# Fitting a two-helix minibinder to LolA

The surface covered by this binder is a broad, largely hydrophobic face of the target, built mostly from β-strands and bordered by helices, loops and charged side chains. The target is LolA from Planctomycetota, an outer membrane lipoprotein carrier protein.

Target sequence: MPAPFTTTLIAWLAALPTLAIQPTADPQPDSQPPAEPAAPAFANATELLDALAKRDASIETLTGDVRLTAIQALQGDTQRRLGKLALKTARGEDTPDRRLYAVRFTQLQMDARVQDIEEHYIFDGRWLVERHPEERQFIKREIVPVGQTLDPMDLMRDAPFWVSVGDDADRILKDYNATVHDAADGLADNPDLAGLQRLVGNCVQLELTPKPDSPAKDDWESVRMWFDPDTLLPRLYVKTEWTGDLQIAELFAVKINEDLPETIFDTTTPEPGSGWQVQVSPWRGRADG

Starting binder, 63 residues: EDEDKSSFGISFFSFIILIFEILEVLFKIARARDDDDGEEEVEKNAEKLKKALARLFGFDKKS

In silico complex, binder last:
């Protein structure tokens, strides 16, 4: 058997340790569990959601490499972006806490064409910036006006794909079916996803599907997420829209709680006369607007 | 637990889902901006984005 089948041509033959799985091996009695693990570390979705909430409480910063893929099912068109993600929770002593993010993409693949890019999406707690250095375009949107507050319960009711995880597992289960799967579940049957099997290894998979009476029932068909079984850090996200379109996010080299320079989240507007095209969009709900 | 850990109301798991949704919305806005009849789509997605970001980044815990 060619060695490459374990990764490319003959991944199948890692199979010679298939001596334990070999086709002529003595099949164990039907009721014996497979030699799978250790465990289902989580017997059900509630247990997993509770564990994810505890993981969340321990995270102040997160960084990783990200690959975002969008696939249109009927046309087969694929867009893929590669970049780096940084997230931070900035604690305030006398001010509300803020969560910050920055995503910087350096490669775009459209079908077979691959090109180097610079696309930056940065949120500093008030302003969302889109920055395109190669075109010298800078777009800054005020997302949260000064002084405005939103009721979290209203946001949870109105957001079509909002999921409140953690102590609120019961709220998730009110609107969604939540299922824990084996890592490979749902991947082999879809040609657009089959290659991801090698990424997920022994991850824990959580699937969410909207209940028919949920406010979210028309938003997407399913969301699946994969978490490292030991650390519970995310590795893969797949959203299947009811059209069959796929939104895929892969995370690599995830690190938590390392110090991050503030410049990662800088949203400073370029100076006038710098050659940049600048658009600043204030919050439209203000009285003066 | 009984402390004000719900200051965000958003868990880490939800945070990741919403970040990917936010990025998808931003890409839809960018595509629609280049379209002749995309202004309504831009406005709709921009409003959706503002609500998602407010929830994701925890600007309102006083409710």

All structures and outcomes here are computed predictions that no experiment has verified. Each variant is compared with the parent, meaning the best design so far. Edited positions always belong to the binder.

## 1. F15->I

F15, in helix 1, rests against target L87 and R99. The F15->I variant should bind less tightly than the parent. The model finds no reliable placement for it, so its contacts are unknown. Possibly a shorter, β-branched side chain cannot replace the flat ring.

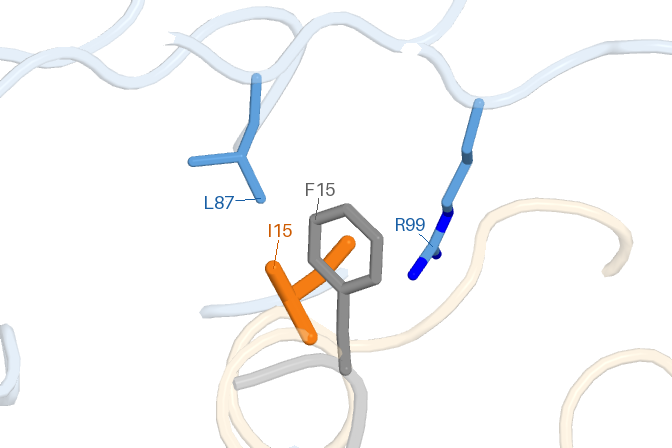
F15->I near target L87 and R99, with the old side chain gray, the new one orange and target residues blue. Only one of the repeated predictions is pictured each time, with dashes for its possible hydrogen bonds; the text counts only contacts that most of the models share.

## 2. F12->M

F12, early in helix 1, touches target D56, I59, L62 and P234, and its backbone hydrogen-bonds to D56. With F12->M, predicted association is on par with the parent, which stays. The binder shifts, and methionine keeps the hydrogen bond while contacting target I59, L87 and R99. Its flexibility probably lets it find substitute packing.

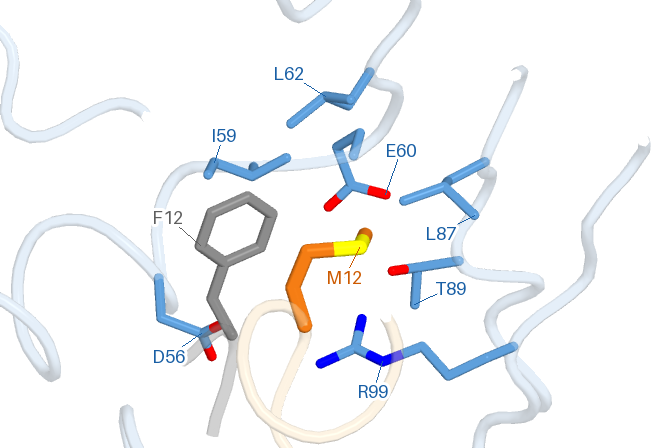
F12->M near target D56, I59, L62, L87 and R99.

## 3. L23->I

L23, midway along helix 1, sits among target L68, V103, F105 and Y121. The expected consequence of L23->I for complex formation is a loss. No dependable pose emerges. Since the two residues are isomers, shape or isoleucine's weaker helix preference is the likely cause.

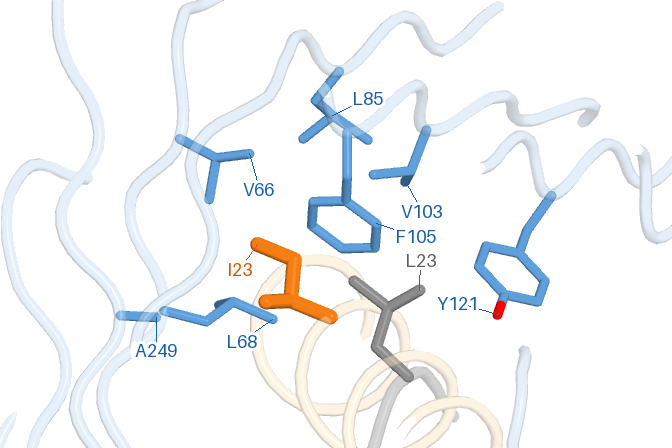
L23->I among target L68, V103, F105 and Y121.

## 4. K50->Q

K50, in helix 2, lies against target I143 and W283. With K50->Q installed, the design is predicted to be a far superior binder, and it becomes the parent.

Glutamine keeps both partners, but the pose moves. Binder F12 gains target L52 and R55, while the backbone hydrogen bonds from binder I10 and F12 disappear. Removing a positive charge near target R284 may help, though the local contacts do not explain so large a gain.

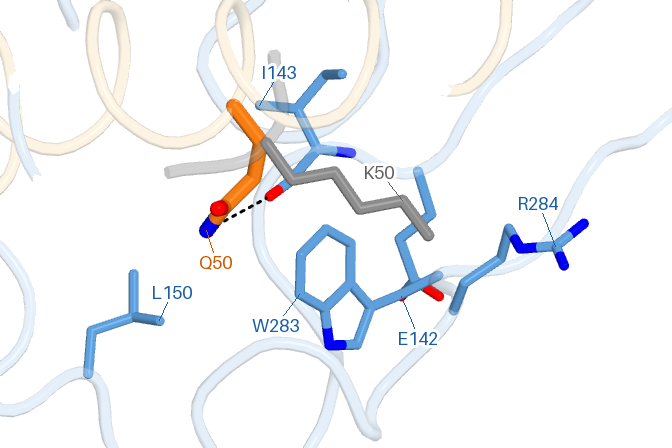
K50->Q near target I143, W283 and R284.

## 5. L26->M

In the new parent, L26 of helix 1 contacts target V103 and Y121. The L26->M variant should bind much less tightly. Methionine keeps Y121 but loses V103, and the binder slides. Leucine's forked tip may be what bridges these strand residues.

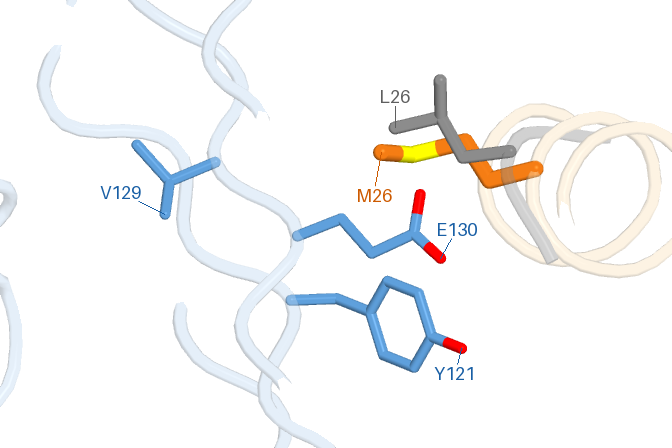
L26->M near target Y121, V129 and E130.

## 6. D60->S

D60, in the binder's tail, forms a salt bridge with target R99. For the binder carrying D60->S, computed association matches the parent's, and the edit is not kept. Serine finds no lasting partner, suggesting that this peripheral ion pair contributes little.

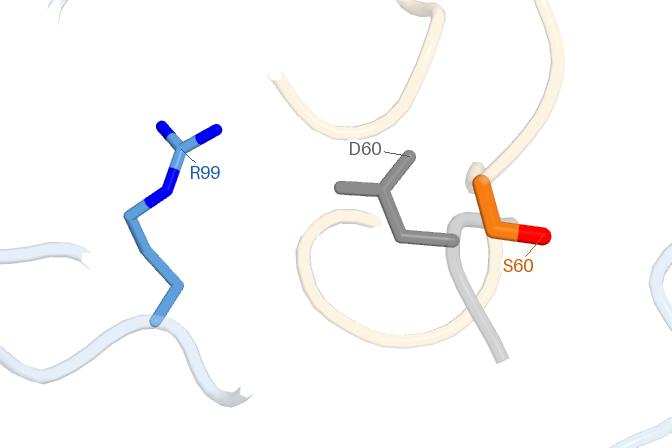
D60->S near target R99.

## 7. F20->M

F20, in helix 1, nestles among target P234, Y237, A249 and L251. The predicted effect of F20->M on complex formation is a large loss. The model cannot settle on a pose. This patch plausibly needs the breadth and rigidity of a ring, which methionine lacks.

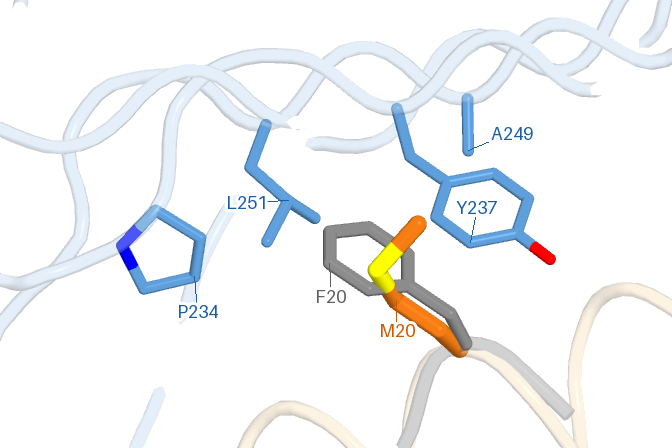
F20->M among target P234, Y237, A249 and L251.

## 8. F57->A

F57, late in helix 2, touches target R98 and V144. With F57->A added, the design is expected to be a superior binder. It becomes the parent, now carrying K50->Q + F57->A.

Alanine contacts target F123, and neighboring binder L56 gains target Y101. Removing the ring may let this end of the helix seat more snugly against the strands.

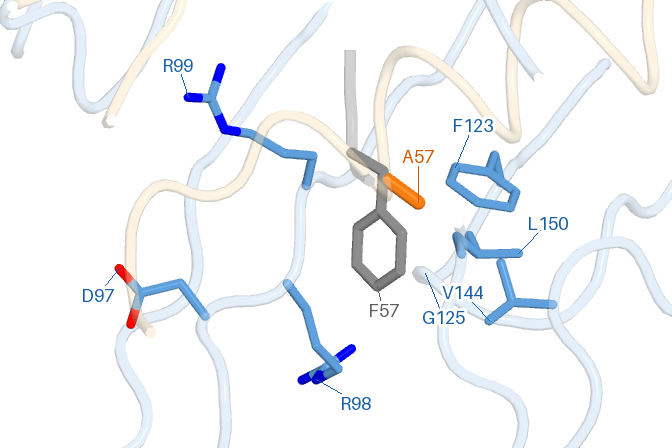
F57->A near target R98, F123 and V144.

## 9. A30->R

A30, in helix 1, leans on target R81. The A30->R variant should bind far more weakly than the parent. Arginine hydrogen-bonds to target H132 and Q137 and pairs with E135, but the pose changes and binder F12 loses target L52, R55 and A57. A long cation probably fits poorly beside R81, and the new polar contacts do not compensate.

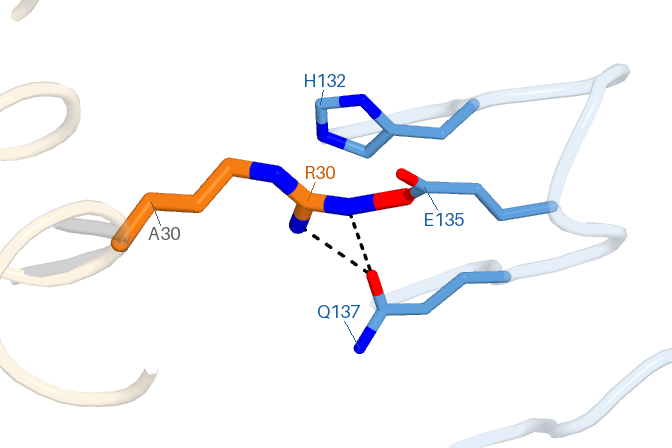
A30->R near target H132, E135 and Q137.

## 10. F13->T

F13, in helix 1, occupies a hydrophobic pocket of target L49, L52, I172, L206, M225 and F227. With F13->T, predicted association is disfavored relative to the parent. Threonine reaches only L52, touching it and hydrogen-bonding to its backbone. That bond is probably poor payment for leaving the pocket mostly empty.

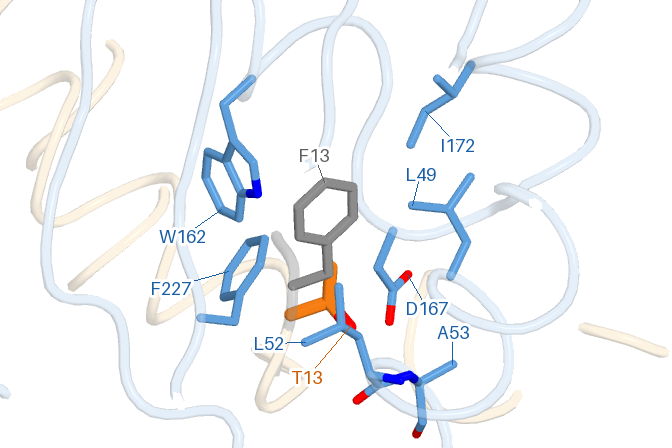
F13->T near target L49, L52, I172 and F227.

## 11. R31->Q

R31, toward the end of helix 1, contacts target A70 and Q79. R31->Q is expected to make no real difference to complex formation, so the parent stays. Glutamine retains Q79, and both the charge and the A70 contact appear dispensable.

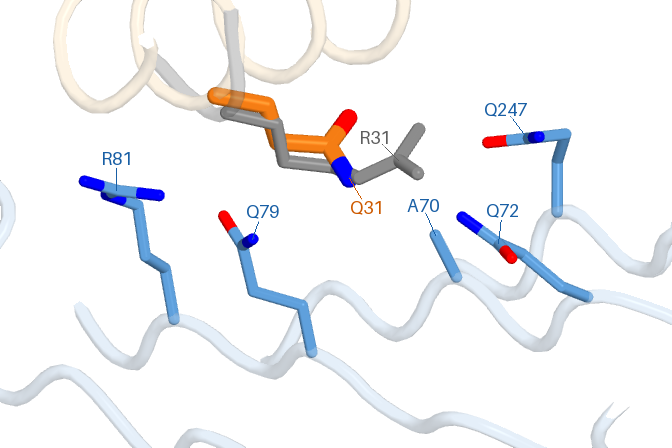
R31->Q near target A70 and Q79.

## 12. E47->D

E47, in helix 2, has no persistent target partner. With E47->D installed, the design is predicted to be an equivalent binder, and the parent is retained. Aspartate has no steady partner either, consistent with an exposed site that tolerates a shorter acid.

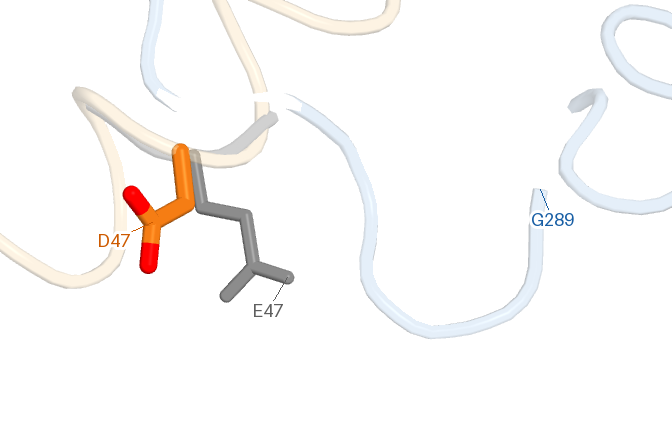
E47->D near target G289.

## 13. A46->E

A46, also in helix 2, makes no stable contact with the target. The A46->E variant should bind much less tightly than the parent. Glutamate gains no partner, yet the binder moves and its F12 leaves target L52, R55 and A57. Direct contacts do not explain this, although the larger, charged side chain might disturb the binder's own fold.

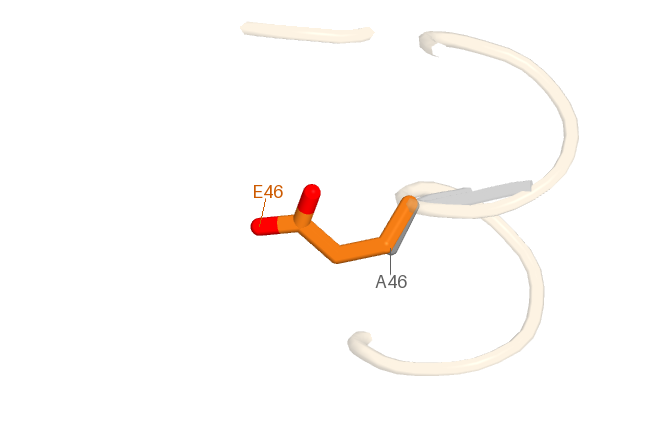
A46->E, with no target residue close enough to draw.

## 14. I19->K

I19, in helix 1, touches target L87, and its backbone hydrogen-bonds to target Y101. For the binder carrying I19->K, modelled association is less favorable than for the parent. Lysine keeps both interactions and also lies against Y101, but the pose shifts and its charge sits near target R99. Repulsion and partial burial of that charge are likely costs.

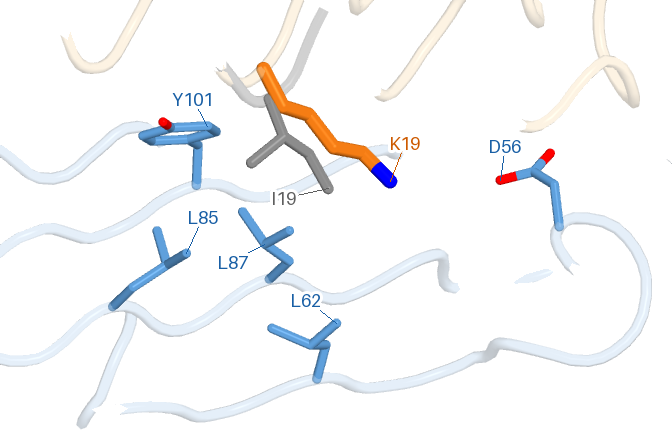
I19->K near target L85, L87 and Y101.

## 15. F12->I

In the current parent, F12 is surrounded by target L52, R55, A57, I59, L232 and L233. The predicted consequence of F12->I is a large loss in binding. Isoleucine contacts target I59 and L87 and makes a backbone hydrogen bond to D56, while binder F13 loses part of its pocket.

Methionine was tolerated here with similar contacts, but in the starting design. The ring may matter more in the present pose, or β-branching may be the problem.

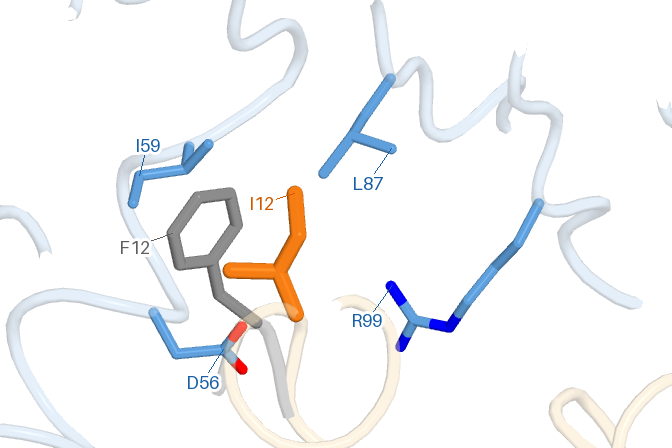
F12->I near target D56, I59, L87 and R99.

## 16. L53->A

L53, in helix 2, covers target F123, L128 and I143. With L53->A in place, the design is expected to be a far inferior binder. Alanine keeps only I143 and the binder repositions, probably because a methyl group cannot span this hydrophobic patch.

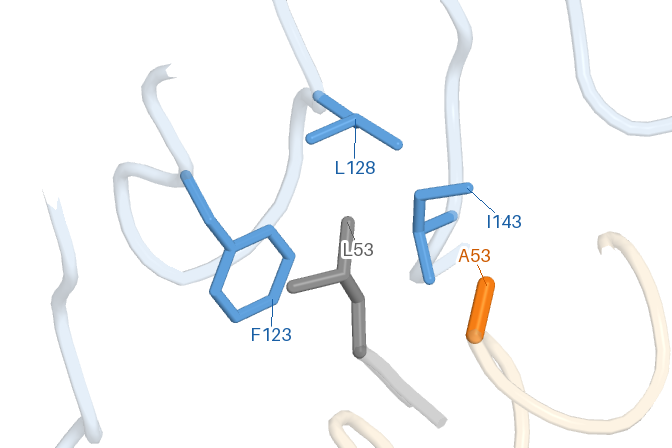
L53->A near target F123, L128 and I143.

## 17. L49->V

L49, one helical turn before binder L53, rests on target L128. The L49->V variant should bind much more weakly than the parent. Valine only grazes L128, and the pose shifts, pulling binder F12 away from target L52, R55 and A57. Shorter reach and poorer helix propensity could both contribute.

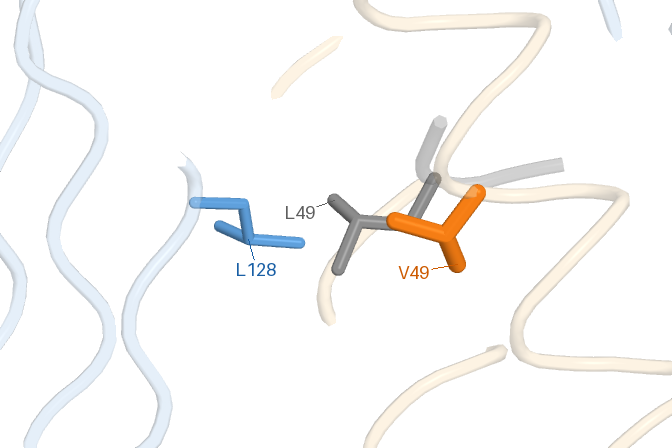
L49->V near target L128.

## What the predictions favor

The best design is K50->Q + F57->A from variant 8. It has a confidently modelled interface and is predicted to bind far better than the starting design.

Final binder: EDEDKSSFGISFFSFIILIFEILEVLFKIARARDDDDGEEEVEKNAEKLQKALARLAGFDKKS

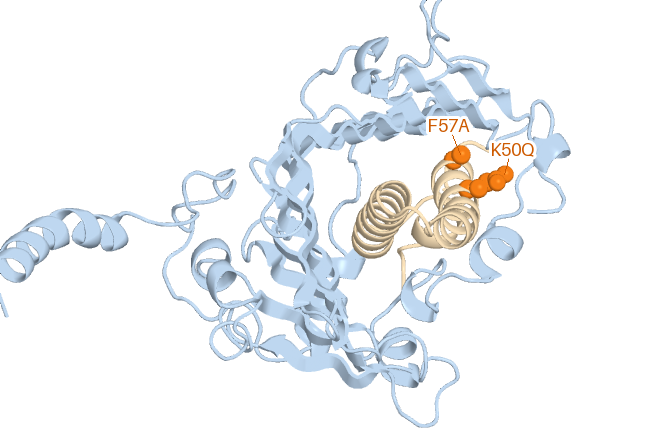
The final complex, with the target pale blue, the binder pale orange and the side chains changed by K50->Q + F57->A as orange spheres.

Along binder helix 1, the predictions favor aromatic rings at F12, F13, F15 and F20. F13 fills the pocket around target L52 and F227, and F20 covers the patch around target Y237 and L251. Between and beyond them, binder position 19 prefers a hydrophobe to lysine, positions 23 and 26 prefer leucine to the similar residues tried, and position 30 prefers alanine to arginine.

On helix 2, the model favors leucines at 49 and 53 against target L128, neutral glutamine at 50 beside target I143, and small alanine at 57 against target F123. Alanine is also favored at binder position 46, despite having no steady target contact. Binder positions 31, 47 and 60 tolerate the polar substitutions tried.

The predictions argue against shrinking or β-branching the hydrophobic anchors, placing positive charge beside target R81 or R99, and trading well-fitted packing for extra hydrogen bonds or salt bridges.